The target was an acyltransferase from Lactobacillaceae.

Target sequence: MINLGTNGPPTKHDINSVLKTVGSKRQIFWINTRVPRHWQNTTNRLISQTAKKHANVHVVNWYRASKGHAGWFASDRVHVDLTGAIHYTHTLAAEIAKDLN

Starting nanobody, numbered sequentially like the target: QVQLQESGGGLVQPGGSLRLSCSASGSDSIFPSMGWYRQALGKQRELVANITIYGITLYIDSVKGRFTISRDNAKNMVYLQMNSLKPEDTAVYFCNALELLGPHHGAFVLYWGQGTQVTVSS

This is the structural model for those sequences.
């Protein structure tokens, strides 16, 4: 299981490091998070702000897609179960398809 | 730098089969997500199938039951077995892969192959 967004918000240094490493020509897909943690909204805001400032950064809005779907999460309420993983993958793939057109 | 190379496209009759392959080279990274997209003439590129490193698959409805995506993690290969092909499956098929960036939380770089033509001639 990829541990996405479960270890706290990225720092501004982490964000800048990603942007510098990739440059402006490659497309970055940044998945936001739904976790029962106090830093959730800060993480999601930083991801959205980064996407607003950089045309090559695209938000994969898992937070919105997973709204109201507690059954997509394992008992720890952090990691997805099988159903959640299918929808997580769909959310990512749909964003990729959208940004190509 | 990651490079993706597709193979296995071609011309087939309706009802025929093809197997597409895609290799990822130029990185020791494991790719959490690999997939196949297609673009028919005059249309937008669309998802066909996706597979995660843990084997979770996703298919669009029009190919479900006919196409099978699989991967070989040791070789960084992804495959699309296409059975019961229809003229509507005619398109350029593109492999993609997502590379997870370092210690970053949920950021992926997307790589595309050059595409391979699949033509189903009635």

Every structure here was computed, and each verdict on binding is a prediction from a modeled interface, not a measurement.

The first step changed two binder residues, Y54M in CDR2 and H104K in CDR3. Y54 had rested on the target's M1 and hydrogen-bonded to its backbone, while H104 lay against D14. Predicted affinity was about the same, so the starting design remained the incumbent. M54 only grazed M1, and K104 only grazed the target's G5, suggesting that neither original side chain contributed much.

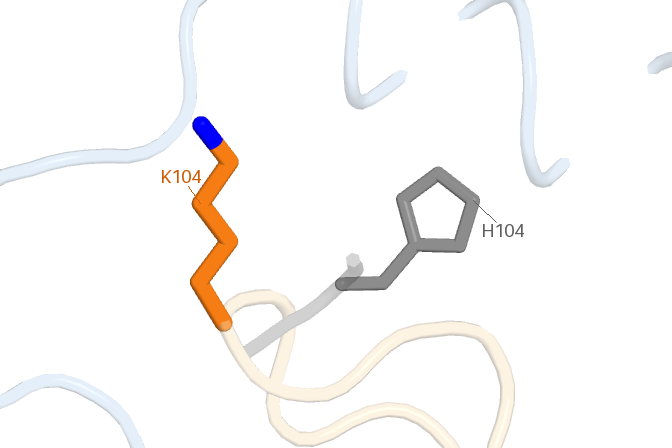
H104K, with the old binder overlaid on the new pose, the old side chain gray and the new one orange; no target residue (blue in close-ups) is near enough to appear. The close-ups each come from a single predicted structure, whose polar contacts are dashed; some don't hold up in repeat predictions, and the text doesn't count them.

Next came L100Y and G106M in CDR3. L100 had brushed the target's I2, and G106 shared a backbone hydrogen bond with I31. The pair was a predicted loss and was dropped. Y100 found no steady partner, while M106 kept the bond and reached the target's G5. The contacts did not show which change was responsible.

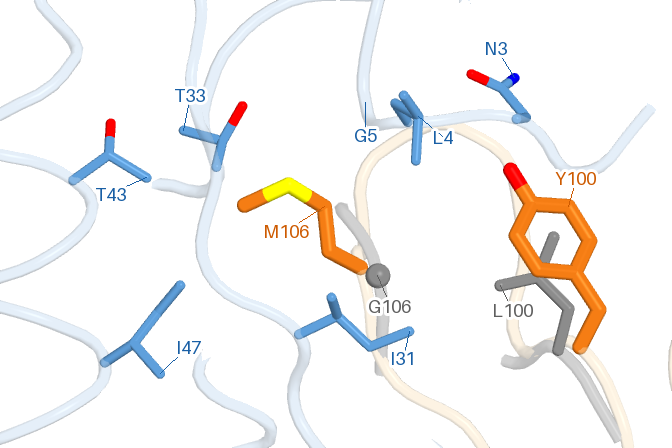
G106M and L100Y, with target residues including L4, G5 and I31.

The following step combined G102L and L110A, also in CDR3. G102 had no lasting target contact, whereas L110 lay against F29 and I96 and bonded to Q27 through its backbone. This design was expected to be a stronger binder and became the incumbent. L102 settled against the target's D14, V18 and W30, and A110 gave up I96 but kept F29 and the bond. The binder's H104 also gained a backbone bond with G5. Covering hydrophobic surface with the new leucine plausibly helped, though neither change was tested alone.

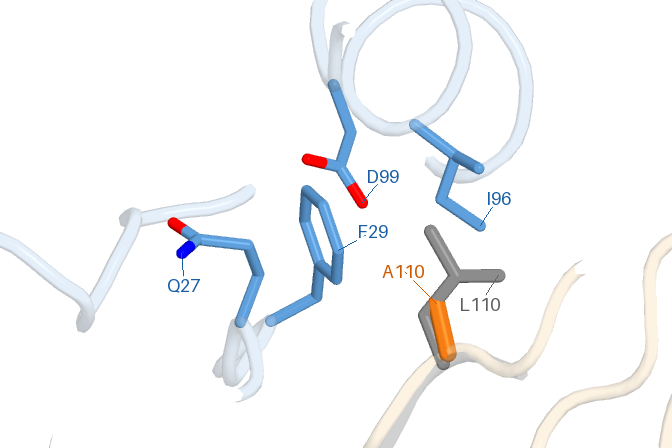
L110A beside the target's Q27, F29, I96 and D99.

L98F then enlarged a CDR3 residue that sat against L92 and I96 on a target helix. Predicted affinity was far lower, and leucine stayed. F98 touched the same residues, so the contacts alone did not explain the drop. A rigid aromatic ring may fit poorly in a space that accommodates leucine.

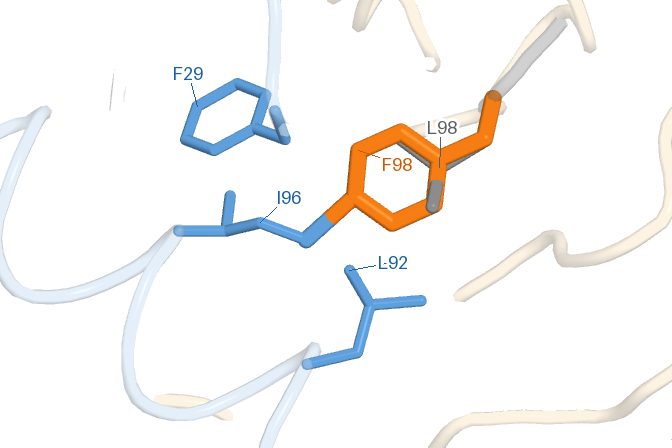
L98F among the target's F29, L92 and I96.

In CDR2, L58N put a polar amide in place of a leucine that leaned on the target's T89 and H90. It was predicted to be tolerated, leaving the incumbent in place. N58 hydrogen-bonded to T89 and still met H90. On this partly polar surface, the new bond may have just offset the cost of removing water from the amide.

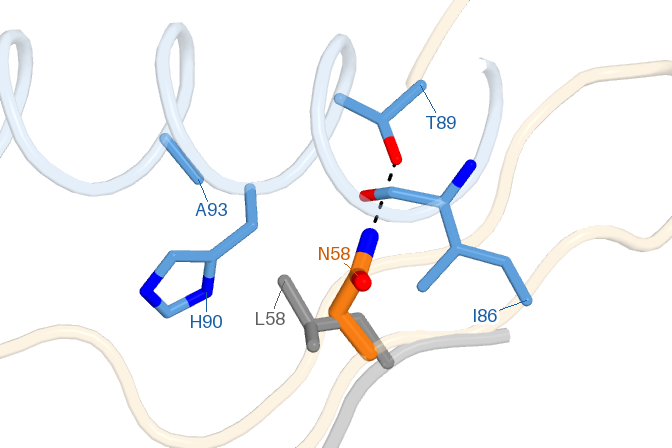
L58N facing the target's I86, T89, H90 and A93.

L58F replaced the same leucine, beside T89 and H90, with an aromatic ring. The result was level by the score and was not kept. F58 retained H90 but lost T89, while the binder's N50 picked up A93. Extra bulk apparently brought no better fit.

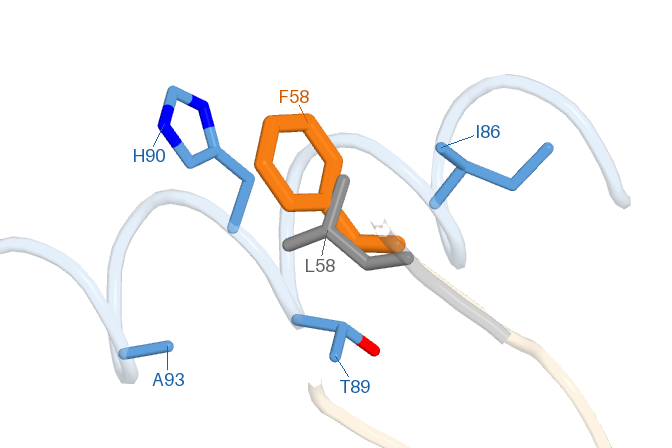
L58F near the target's I86, T89, H90 and A93.

The next step was F108H in CDR3, where phenylalanine contacted the target's L4 and I31 and shared a backbone bond with F29. Predicted affinity hardly moved, so F108 stayed. H108 lost L4 but kept I31 and the bond, and added a hydrogen bond to the F29 backbone. A flat ring with a polar partner could seemingly stand in for the more hydrophobic one.

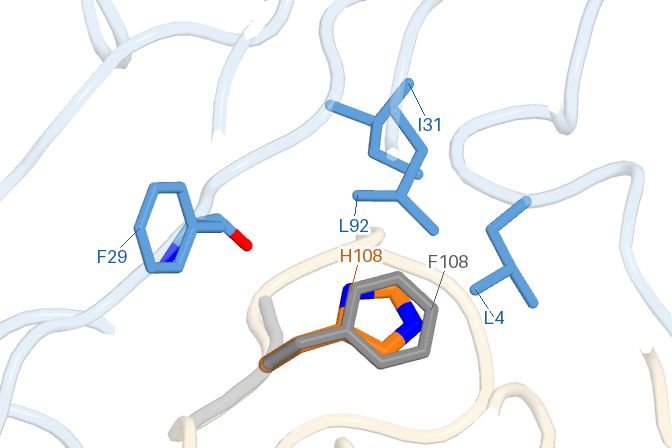
F108H with the target's L4, F29, I31 and L92.

L58V shortened the CDR2 leucine that lay on T89 and H90. The change was predicted to be advantageous and was carried forward. V58 kept both target partners and added I86, while the binder's N50 met A93 and its I56 met A85. A compact, branched side chain probably let CDR2 sit more snugly on the helix than leucine, asparagine or phenylalanine had.

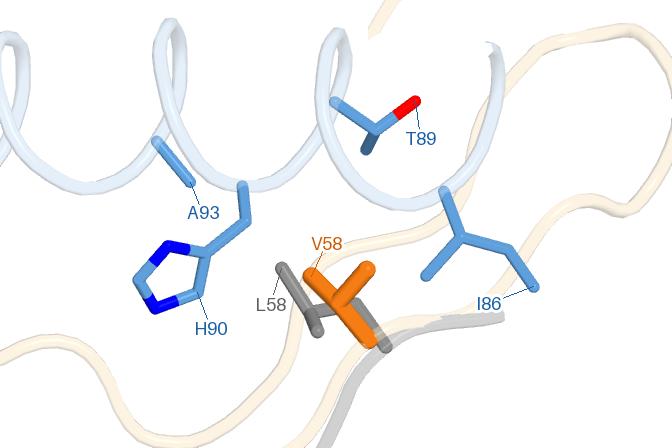
L58V alongside the target's I86, T89, H90 and A93.

G106P followed, at the CDR3 glycine whose backbone bonded to the target's I31. This design was superior by the score and became the incumbent. P106 preserved the bond and laid its ring against L4 and I31. The binder's L100 also reached L4 and its F108 reached M1, although H104 let go of the target's N7. Proline likely added hydrophobic contact while restricting the loop, reducing the flexibility it had to give up on binding.

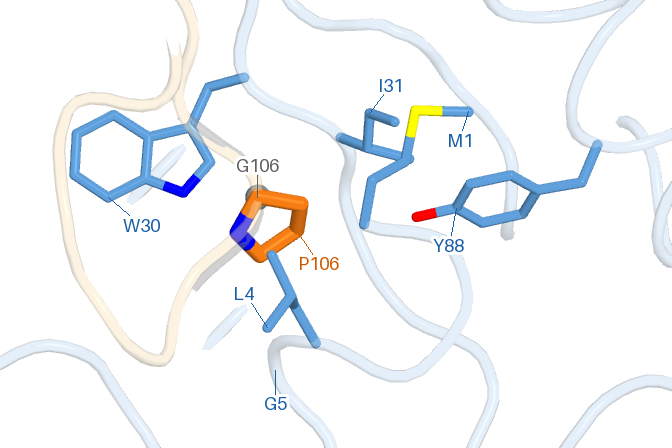
G106P among target residues including L4, G5, W30 and I31.

N50V altered a CDR2 asparagine that rested on the target's A93. It was predicted to be neutral and was not adopted. V50 only skimmed T89 and A93, probably too lightly for its hydrophobic character to pay off.

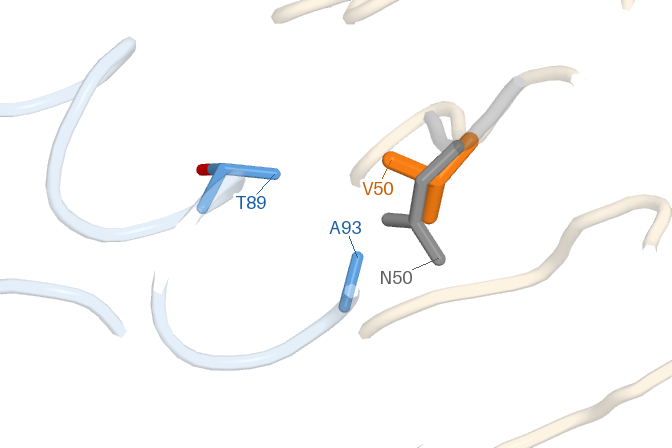
N50V opposite the target's T89 and A93.

A107V enlarged a CDR3 alanine lying against the target's W30. The variant was expected to bind about as well as the incumbent, which was retained. V107 reached V18 as well as W30, but the binder's L102 lost W30. The two side chains may have been competing for the same patch.

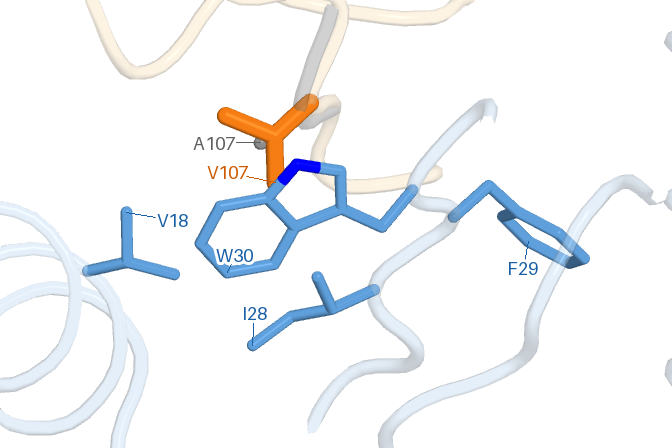
A107V with the target's V18, I28, F29 and W30.

Y54G removed a CDR2 side chain that by then barely reached the target's M1. Predicted affinity was essentially unchanged, and tyrosine stayed. G54 made no steady contact. Together with the earlier methionine variant, this suggested that position 54 carried little of the interface.

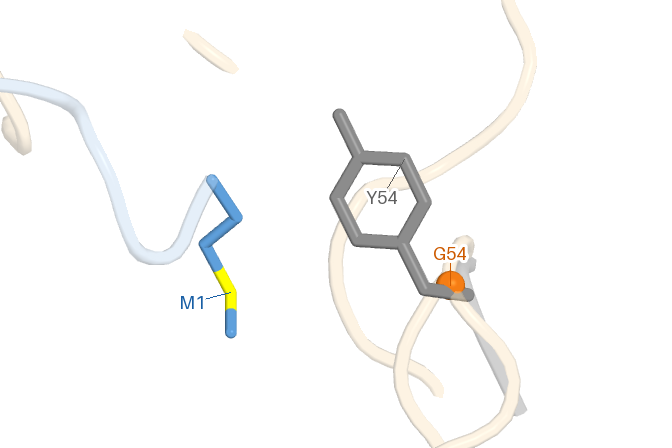
Y54G near the target's M1.

Another step paired P106A with F108W in CDR3. P106 had touched the target's L4 and I31, and F108 had touched M1 and I31, each also making a backbone bond. The result was a large predicted loss and was discarded. A106 kept the proline's partners, W108 traded M1 for L4 and L92, and both bonds survived. A looser loop or crowding by tryptophan could have been responsible, but the step did not separate them.

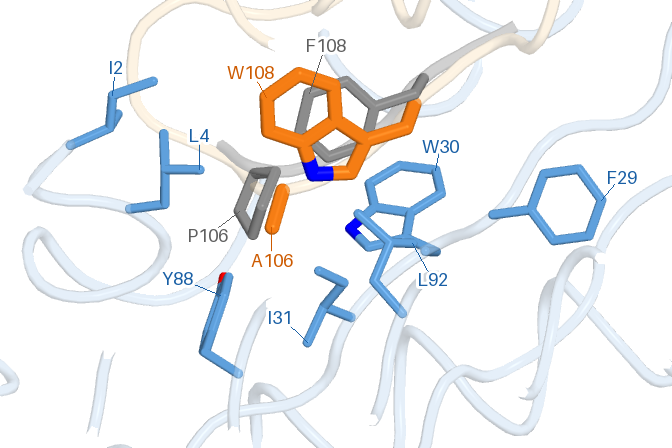
F108W and P106A, with target residues including L4, F29, I31 and L92.

Y111L changed the CDR3 tyrosine that lay along the target's R26. It was inferior by the score, so tyrosine remained. L111 scarcely met R26, and the binder's R45 lost its hydrogen bond to the D99 backbone. An aromatic face can pair favorably with arginine's flat, charged end, which leucine probably could not replace.

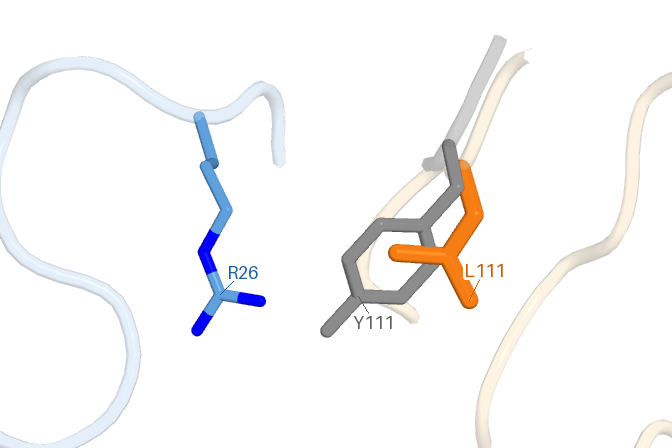
Y111L next to the target's R26.

V58K in CDR2 was then combined with A110V in CDR3. V58 had covered the target's I86, T89 and H90, while A110 touched F29 and bonded to Q27. This design was expected to be a much weaker binder and was set aside. K58 held only H90, whereas V110 kept the alanine's contacts and added I96. The binder's R45 and W112 both lost hydrogen bonds to D99. Lysine may have spoiled the close fit of CDR2, but crowding at 110 could not be excluded.

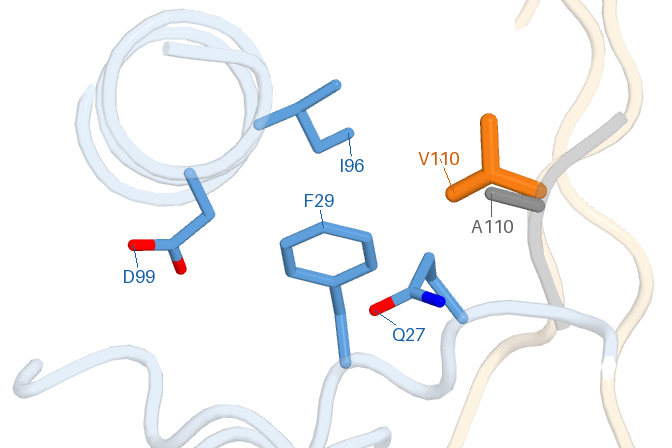
A110V beside the target's Q27, F29, I96 and D99.

L101R introduced a charge at a CDR3 leucine nestled against the target's V18, V22 and I28. It was predicted to be damaging and was not kept. R101 retained V18 and hydrogen-bonded to T21 but left V22 and I28. The polar bond seemingly did not repay the lost hydrophobic packing.

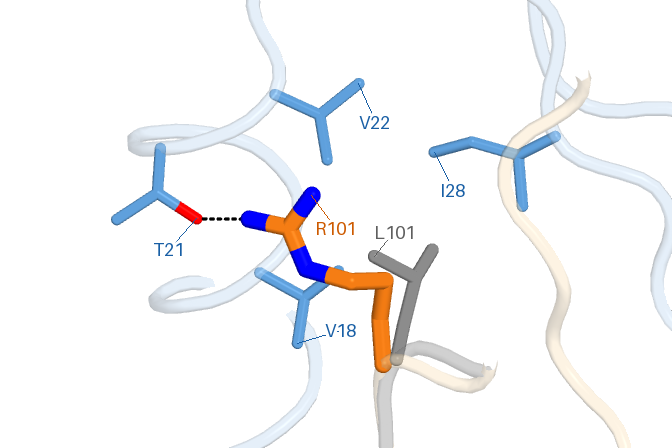
L101R among the target's V18, T21, V22 and I28.

F108K replaced the CDR3 ring that contacted the target's M1 and I31 beside the backbone bond to F29. Predicted affinity was much lower, and the incumbent stood. K108 kept only the backbone bond. Since histidine had been tolerated, the likely problem was a flexible, charged side chain that no longer covered I31.

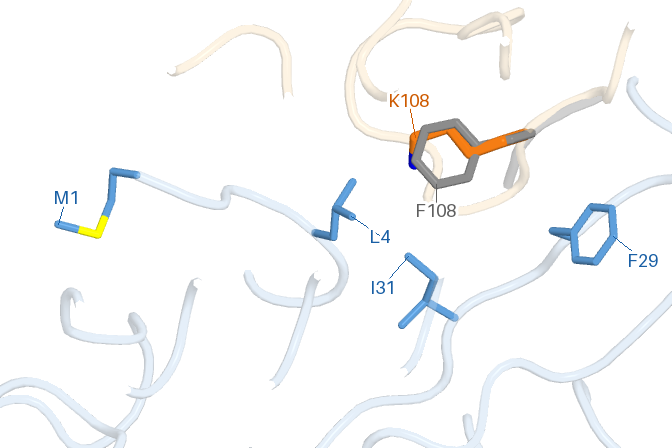
F108K with the target's M1, L4, F29 and I31.

The best design overall carried L58V, G102L, G106P and L110A. It was expected to be a far stronger binder than the starting nanobody, and its interface was modeled with confidence.

Final sequence: QVQLQESGGGLVQPGGSLRLSCSASGSDSIFPSMGWYRQALGKQRELVANITIYGITVYIDSVKGRFTISRDNAKNMVYLQMNSLKPEDTAVYFCNALELLLPHHPAFVAYWGQGTQVTVSS

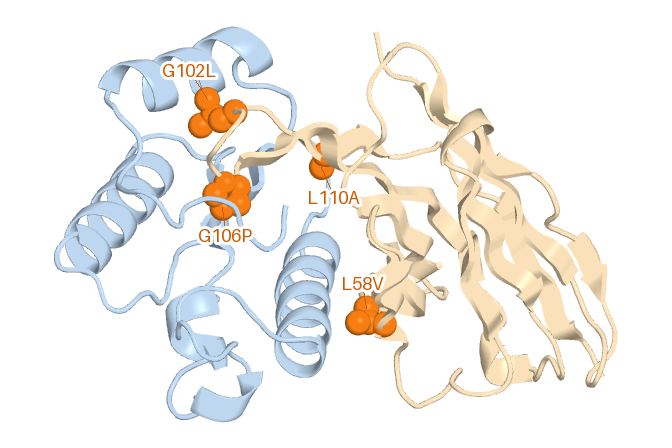
The final complex, with the target pale blue, the binder pale orange and the side chains that differ from the start as orange spheres.

For this target, the predictions favor a CDR3 that pairs with the strand from Q27 to I31 through the backbone of binder positions 106, 108 and 110, with hydrophobic side chains alongside. They favor proline at 106 against the target's L4 and I31, phenylalanine or histidine at 108, and leucine at 101 against V18, V22 and I28. Leucine at 102, covering V18 and W30, was favored together with alanine at 110, and tyrosine at 111 suited the target's R26.

Along the target helix from A85 to A97, the predictions favor compact aliphatic groups: valine at binder position 58 and leucine at 98. Framework residues Y37, L47 and W112 also met this helix, though they were never varied. The substitutions tried at 50, 54, 104 and 107 made little predicted difference. The changes to avoid are phenylalanine at 98, arginine at 101, lysine at 108 and leucine at 111, along with the pairs L100Y with G106M, P106A with F108W, and V58K with A110V.